# Mutating a minibinder against a Bacteroidota DUF2911 domain-containing protein

Target, the DUF2911 domain-containing protein: MKKNIFLALLMMVIAFGANAQKFRGLDKSPRDIAYFPDHFAHDRKDGEKALVKVSYSRPFLNGREIFGKKEPYGKVWRLGADESTEIKFYEDATFGGKKVKAGTYSMFTIPNEKEWTIILSTDVDYWGAFKYKEANDVLRIVAYVNKVETPIENFSIVFEKGASDRQAKMHIGWDKTTVLIPISF

Starting binder, 69 residues: GLLSRAQKEAYRAELEALRRAGDLAAFRRVLLQIVAEDGYNAELVHEDDIENAFGSADTFDRFMRSMMR

Predicted complex (target, then binder):
């Protein structure tokens, strides 16, 4: 057996193994996107544009008690897991009764038993809430808590059409808590 | 950030050693200390982030990269 053939085969094996791209595993809390209009995700027409997009991670309940426990009342929370929750307005909008310019914002909340303060911030690409700075808030609005009987296993955001194609209801839910934020364009 | 990159790298090495030692209480204390010393709000560090970073090298690396920005 020629020494050169053996060395060539060894170098090929080393090269493939040493240069193979290492891919990360799946996140425990899957990243997901919600759109308004809702059909935009899978059934958009040619040239159709979304009005709102939310990108967020969806932690599991896993038998835990969340609000008032794992997510303390009165503390800023990232509205998800891992990286920040981000909301994009494709046009200027009214969000919970307050004006907001088109663009992308991080969305945080301060949960309390009967109401949540929802915060939009110019700081994007955060992990968690520990780098949050109130000075970067664009707006704050209040969303009232509604309780549901069956726990919502994964943190969820979904848009429902309001009175017209330019009005949305943003539903946020986890565990037995939901809030609703009206958005209009 | 108030901490230099060299200071953060030293803390990363300390946290990694505490992970390998299985010392969650010390890991939590040092991690919260770094956040505070870097000028951020340690009270807003979520316990799930601490526990996940302690229990997984991949999550530790991702969390520390965010810290070092």
């Amino acid at each position: 057996m020629k020494k050169n053939i053996f060395l060539a085969l060894l170098m090929m094996v080393i090269a493939f193994g040493a240069n193979a791209q290492k891919f990360r595993g799946l996140d425990k809390s899957p990243r997901d996107i919600a759109y308004f209009p809702d059909h935009f995700a899978h059934d958009r027409k040619d040239g159709e544009k979304a009005l709102v997009k939310v990108s967020y991670s969806r932690p599991f309940l896993n038998g835990r008690e969340i609000f008032g426990k794992k997510e303390p009342y009165g503390k800023v929370w990232r509205l998800g897991a891992d990286e920040s929750t981000e909301i994009k307005f494709y046009e200027d909008a009214t969000f919970g009764g307050k004006k907001v310019k088109a663009g992308t914002y991080s969305m945080f909340t301060i949960p309390n038993e009967k109401e949540w303060t929802i915060i939009l911030s110019t700081d994007v690409d955060y992990w968690g809430a520990f780098k949050y700075k109130e000075a970067n808030d664009v707006l704050r609005i209040v969303a009232y808590v509604n309780k549901v009987e069956t726990p919502i296993e994964n943190f969820s955001i979904v848009f429902e059409k309001g009175a017209s194609d330019r009005q949305a209801k943003m539903h946020i839910g986890w565990d037995k808590t939901t809030v609703l934020i009206p958005i209009s364009f | 950030g108030l901490l230099s990159r060299a200071q953060k790298e030293a803390y990363r090495a300390e946290l990694e050693a505490l992970r390998r030692a299985g010392d969650l209480a010390a890991f939590r204390r040092v991690l919260l200390q770094i956040v505070a010393e870097d000028g951020y709000n340690a009270e807003l560090v979520h316990e799930d982030d601490i526990e996940n970073a302690f229990g997984s090298a991949d999550t530790f690396d991702r969390f520390m990269r965010s810290m070092m920005r």

The site was made almost entirely of target loops. One displayed Trp127, Phe130 and Lys131, while others supplied the basic Arg24, Arg64 and Lys70 and the acidic Asp27, Asp82 and Glu83. All structures and binding effects here were computed and await experimental confirmation.

## The target's aromatic loop and nearby acids

The first mutant was E43D+T59S+S66D. In the starting binder, Glu43 grazed target Lys75, Thr59 had no steady partner, and Ser66 lay against target Trp127 while its backbone hydrogen-bonded to Lys131. With these mutations, predicted binding improved, and the mutant became the current lead. Asp43 remained peripheral, Ser59 hydrogen-bonded to target Asp82, and Asp66 kept the old contacts while adding a salt bridge to target Lys131 and a contact with Tyr126. The new polar pairings probably helped, though neither was tested alone and contacts elsewhere also shifted.

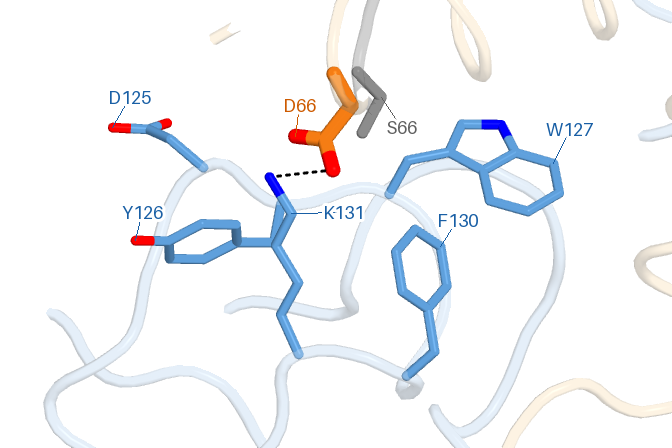
S66D near target Tyr126, Trp127 and Lys131, with the old side chain gray, the new one orange and target residues blue. These views use one predicted model apiece and draw its polar contacts as dashes; the text follows the consensus of the predictions, so the two can differ.

V35F+L44P+D49R altered binder Val35, which touched target Phe130; Leu44, which nestled among target Val76, Ala129, Phe130 and Tyr132; and Asp49, which paired with target Arg78 and touched Trp127. The complex was expected to be far less stable, and no reliable binding arrangement emerged. Phenylalanine may have crowded Phe130, proline may have distorted the binder's loop, and arginine would have faced a like charge.

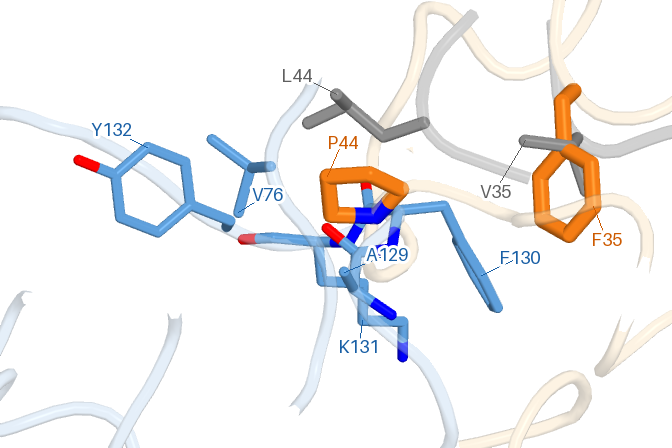
L44P and V35F overlaid on the lead's pose, near target Val76, Ala129, Phe130 and Tyr132.

N41I+R62M changed binder Asn41, hydrogen-bonded backbone to backbone with target Phe130, and Arg62, salt-bridged to target Asp27, Asp82 and Glu83. This mutant was predicted to engage the target far less strongly than the current lead, and could not be placed with confidence. Methionine left the acidic cluster without its countercharge, a plausible cost, and isoleucine may have suited the loop's shape poorly.

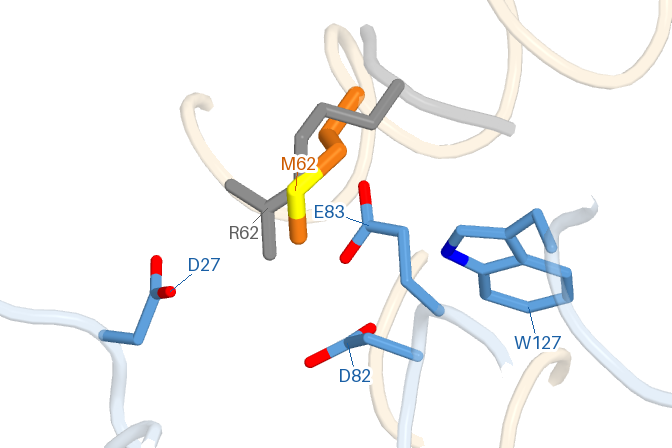
R62M overlaid on the lead's pose, near target Asp27, Asp82 and Glu83.

## Binder helix 3 and its flanking loops

E47M+S56F replaced two peripheral binder residues: Glu47 brushed target Lys70, and Ser56 brushed target Lys28. The mutant gave a large loss of predicted affinity and no dependable model of the complex. Such faint original contacts did not explain the result.

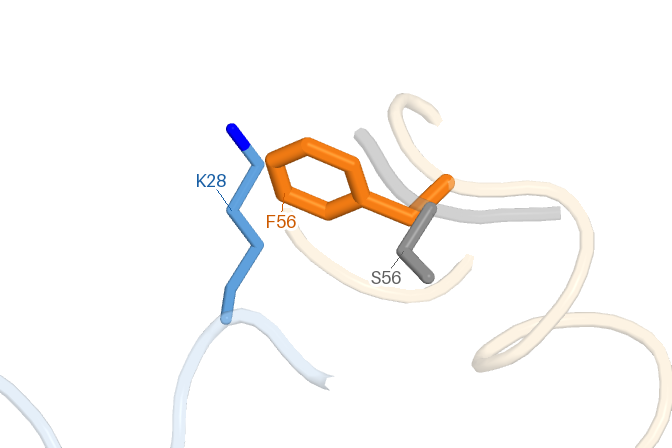
S56F beside target Lys28.

V45S+E47D+N52M involved binder Val45, which rested on target Phe130, Glu47 again, and Asn52, then only just reaching target Ala81 and Asp82. The computed consequence was greatly weakened binding, with the binder's position unresolved. Serine would have offered Phe130 less nonpolar surface, although the other mutations could also have been responsible.

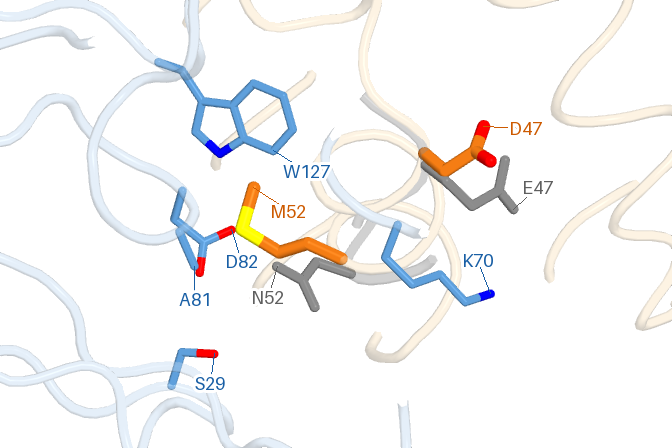
N52M and E47D overlaid on the lead's pose, near target Lys70, Ala81 and Asp82.

In Y40V+E51Q+D58Q, the binder gave up Tyr40, which leaned on target Phe130 and Lys131, and the salt bridges from Glu51 to target Lys70 and from Asp58 to target Arg24. The predicted effect on binding was strongly unfavorable, leaving no trustworthy interface to inspect. Valine's shorter reach and the missing charge opposite Arg24 were both possible causes.

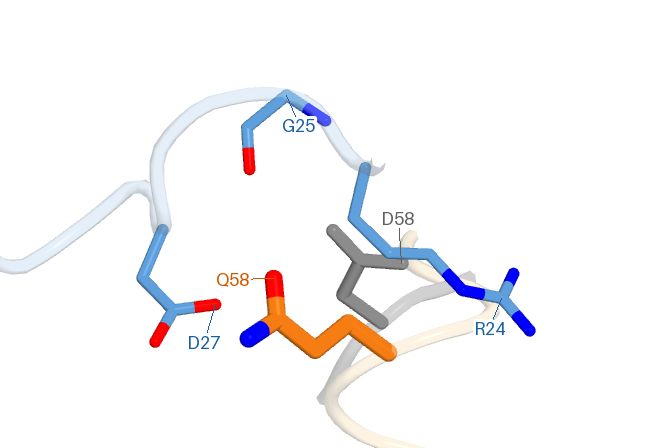
D58Q near target Arg24, Gly25 and Asp27.

N41F+E51Q revisited the binder's backbone link to target Phe130 and its salt bridge to target Lys70. Here modelled binding suffered badly, and the docking was uncertain. A backbone hydrogen bond needs no particular side chain, but both hydrophobic replacements of Asn41 had now appeared in poor mutants, hinting that asparagine supported the loop's conformation.

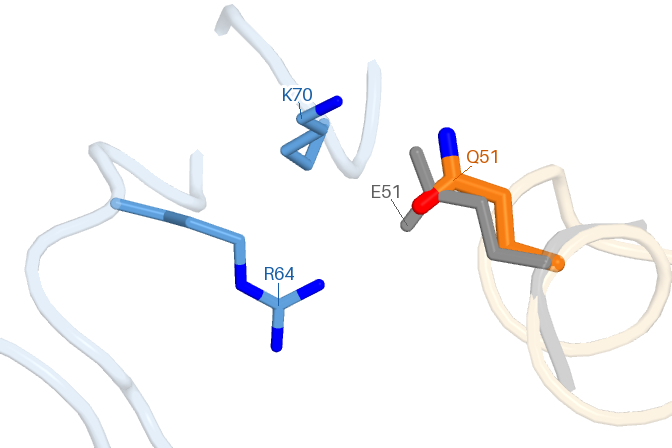
E51Q overlaid on the lead's pose, near target Arg64 and Lys70.

D43Y+L44I+E51Q combined the same helix 3 mutation with changes to binder Asp43, at the fringe near target Lys75, and Leu44, in the nonpolar patch around target Val76 and Phe130. The complex was expected to be much less stable, and no convincing geometry was found. Isoleucine branches closer to the backbone than leucine and may have fitted poorly, but the mutations' effects could not be separated.

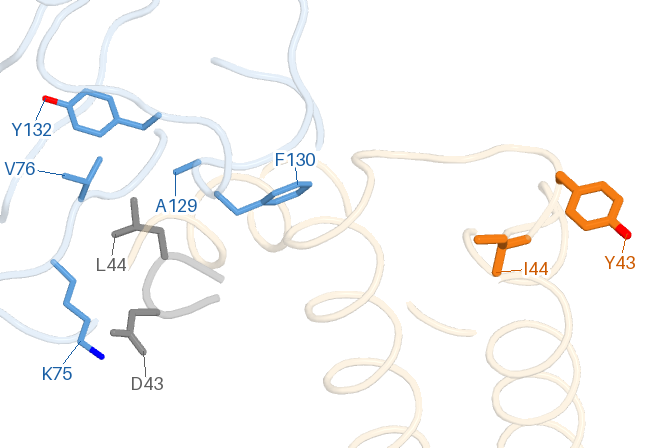
L44I and D43Y overlaid on the lead's pose, near target Lys75, Val76, Phe130 and Tyr132.

## Around target Trp127 and Phe130

L31F+E51M changed binder Leu31, a helix 2 residue with no steady target contact, and Glu51, the partner of target Lys70. The mutant was predicted to engage the target far more strongly, and it became the current lead. Phe31 reached target Trp127, while Met51 lost the salt bridge and merely skimmed target Lys28. Binder Asn52 gained hydrogen bonds to target Ser29 and Asp82, and binder Gly55 lost a backbone bond to Lys28. Aromatic packing was an attractive explanation, though L31F was not isolated. The Lys70 bridge appeared dispensable, so its loss alone was unlikely to explain the E51Q mutants.

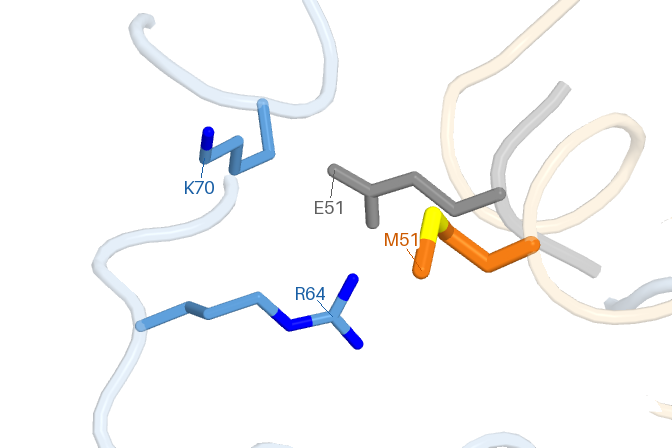
E51M with target Arg64 and Lys70.

L44T+F63L+R69F affected binder Leu44 in its nonpolar patch, Phe63 against target Trp127 and Phe130, and Arg69, which hydrogen-bonded to the backbone of target Asp125 but lay near the like-charged Lys131. A steep loss of affinity was predicted, with no credible placement of the binder. Smaller side chains at 44 and 63 probably covered the target's aromatic rings less well, and phenylalanine could not replace arginine's hydrogen bond.

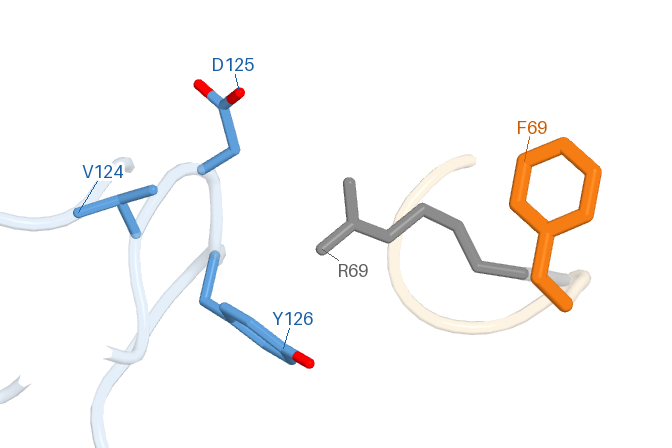
R69F overlaid on the lead's pose, near target Val124, Asp125 and Tyr126.

## Binder helix 4 and the adjoining contacts

S59V+D66N replaced binder Ser59, hydrogen-bonded to target Asp82, and Asp66, which now bonded to the backbone of target Trp127 as well as pairing with Lys131. The consequence was weakened predicted binding. Val59 touched Trp127 but lost the bond to Asp82. Asn66 kept its packing and its backbone bond to Lys131, but lost the salt bridge and the hydrogen bond to Trp127. Added nonpolar contact apparently did not repay these polar losses.

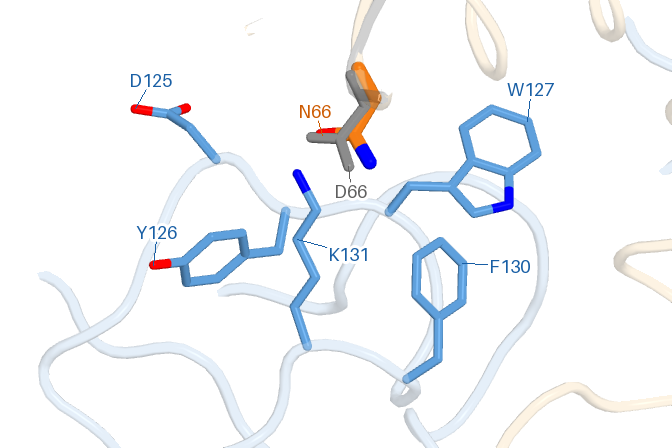
D66N near target Trp127, Phe130 and Lys131.

D58Y+R62N+D66V removed the binder charges facing target Arg24, the Asp27/Asp82/Glu83 cluster and Lys131, respectively. The computed effect on binding was highly unfavorable. Tyr58 lay against target Arg24 and Gly25, Asn62 hydrogen-bonded to Arg24, and Val66 still touched target Trp127, but their salt bridges were gone. Binder Phe31 also lost its contact with Trp127, and Asn52 its hydrogen bonds, suggesting that the charge pairs had helped seat the whole binder.

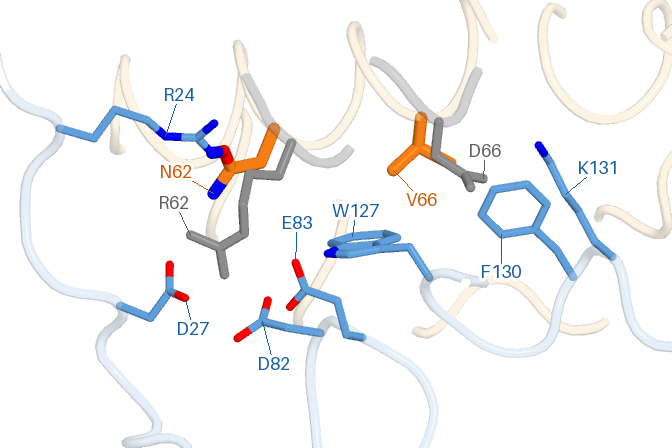
D66V and R62N near target Asp27, Asp82, Glu83, Trp127 and Lys131.

N52D+D58R changed binder Asn52, bonded to target Ser29 and Asp82, and Asp58, paired with target Arg24. Predicted binding suffered severely. Asp52 lost those bonds and put a negative charge beside Asp82. Arg58 found a salt bridge with target Asp27 but still lay against Arg24. Repulsion at either position may have outweighed the new pairing.

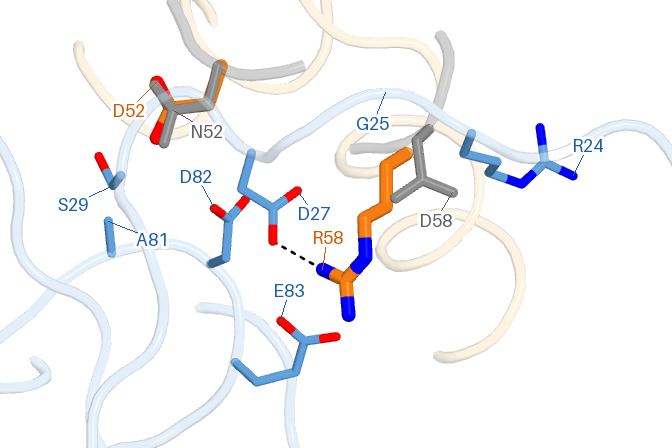
D58R and N52D near target Arg24, Asp27, Ser29 and Asp82.

S59M+R65Y replaced binder Ser59, the partner of target Asp82, and Arg65, which sat near the like-charged target Arg24. The resulting complex was expected to be far less stable. Met59 only grazed target Asp82 and Trp127, and Tyr65 found no lasting partner. The binder also lost its contacts from Phe31 to Trp127, Asn52 to Ser29 and Arg62 to Asp82. Methionine may have been too bulky here, masking any relief of repulsion at 65.

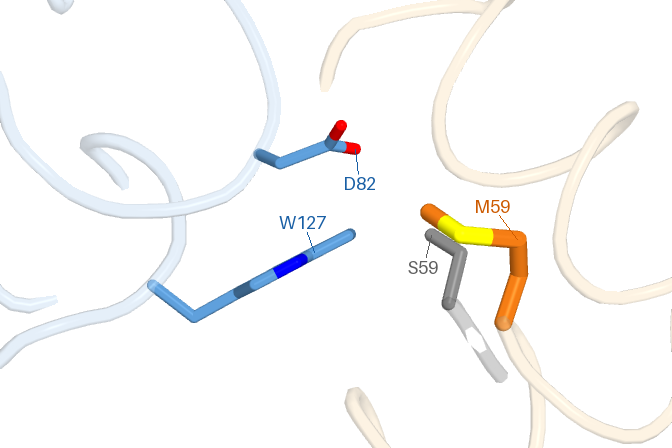
S59M near target Asp82 and Trp127.

Y40D+S56L altered binder Tyr40, lying on target Phe130 and Lys131, and Ser56, in glancing contact with target Lys28. This mutant was predicted to engage the target much less strongly than the current lead, and its orientation remained undetermined. Aspartate, like valine earlier, lacked the ring that covered Phe130, although the bulkier residue at 56 could also have contributed.

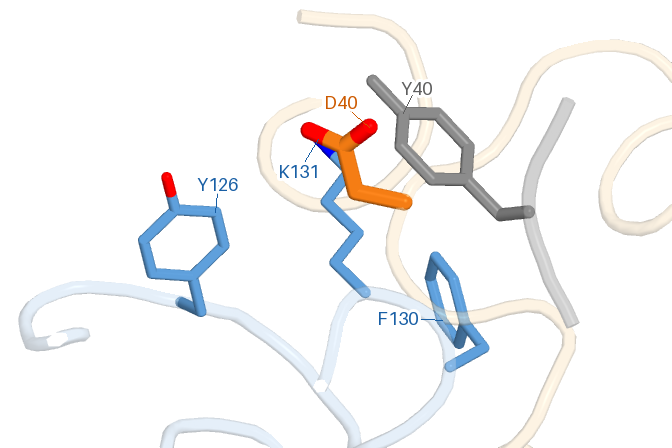
Y40D overlaid on the lead's pose, near target Tyr126, Phe130 and Lys131.

## What the target wants from a binder

The best design carried L31F+E43D+E51M+T59S+S66D. It had a confidently modelled interface and far better predicted binding than the start.

Its sequence was: GLLSRAQKEAYRAELEALRRAGDLAAFRRVFLQIVAEDGYNADLVHEDDIMNAFGSADSFDRFMRDMMR

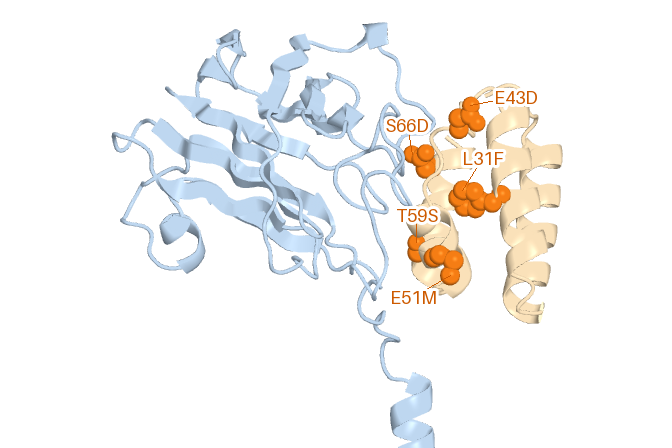
The final complex, with the target pale blue, the binder pale orange and side chains differing from the start as orange spheres.

The predictions favored a nonpolar cover for target Trp127 and Phe130, built from aromatic side chains at binder positions 31, 40 and 63 together with Val35, Leu44, Val45 and Met67. Binder Asn41 added a backbone link to Phe130, and His46 bonded to target Glu71 and Val76.

Around that core, they favored matched charges: binder Asp48 opposite target Arg64, Asp58 opposite Arg24, Asp66 opposite Lys131, and Arg62 in the acidic cluster. Near target Asp82, they preferred small neutral hydrogen-bond donors, binder Asn52 and Ser59. Position 51 did not need a charge.

Because mutations always came in groups, these preferences remained inferences. The predictions argued against shrinking the aromatic contacts, replacing binder Leu44, neutralizing or reversing helix 4's salt bridges, putting an acid at 52, and placing larger hydrophobic side chains at 41, 56 or 59.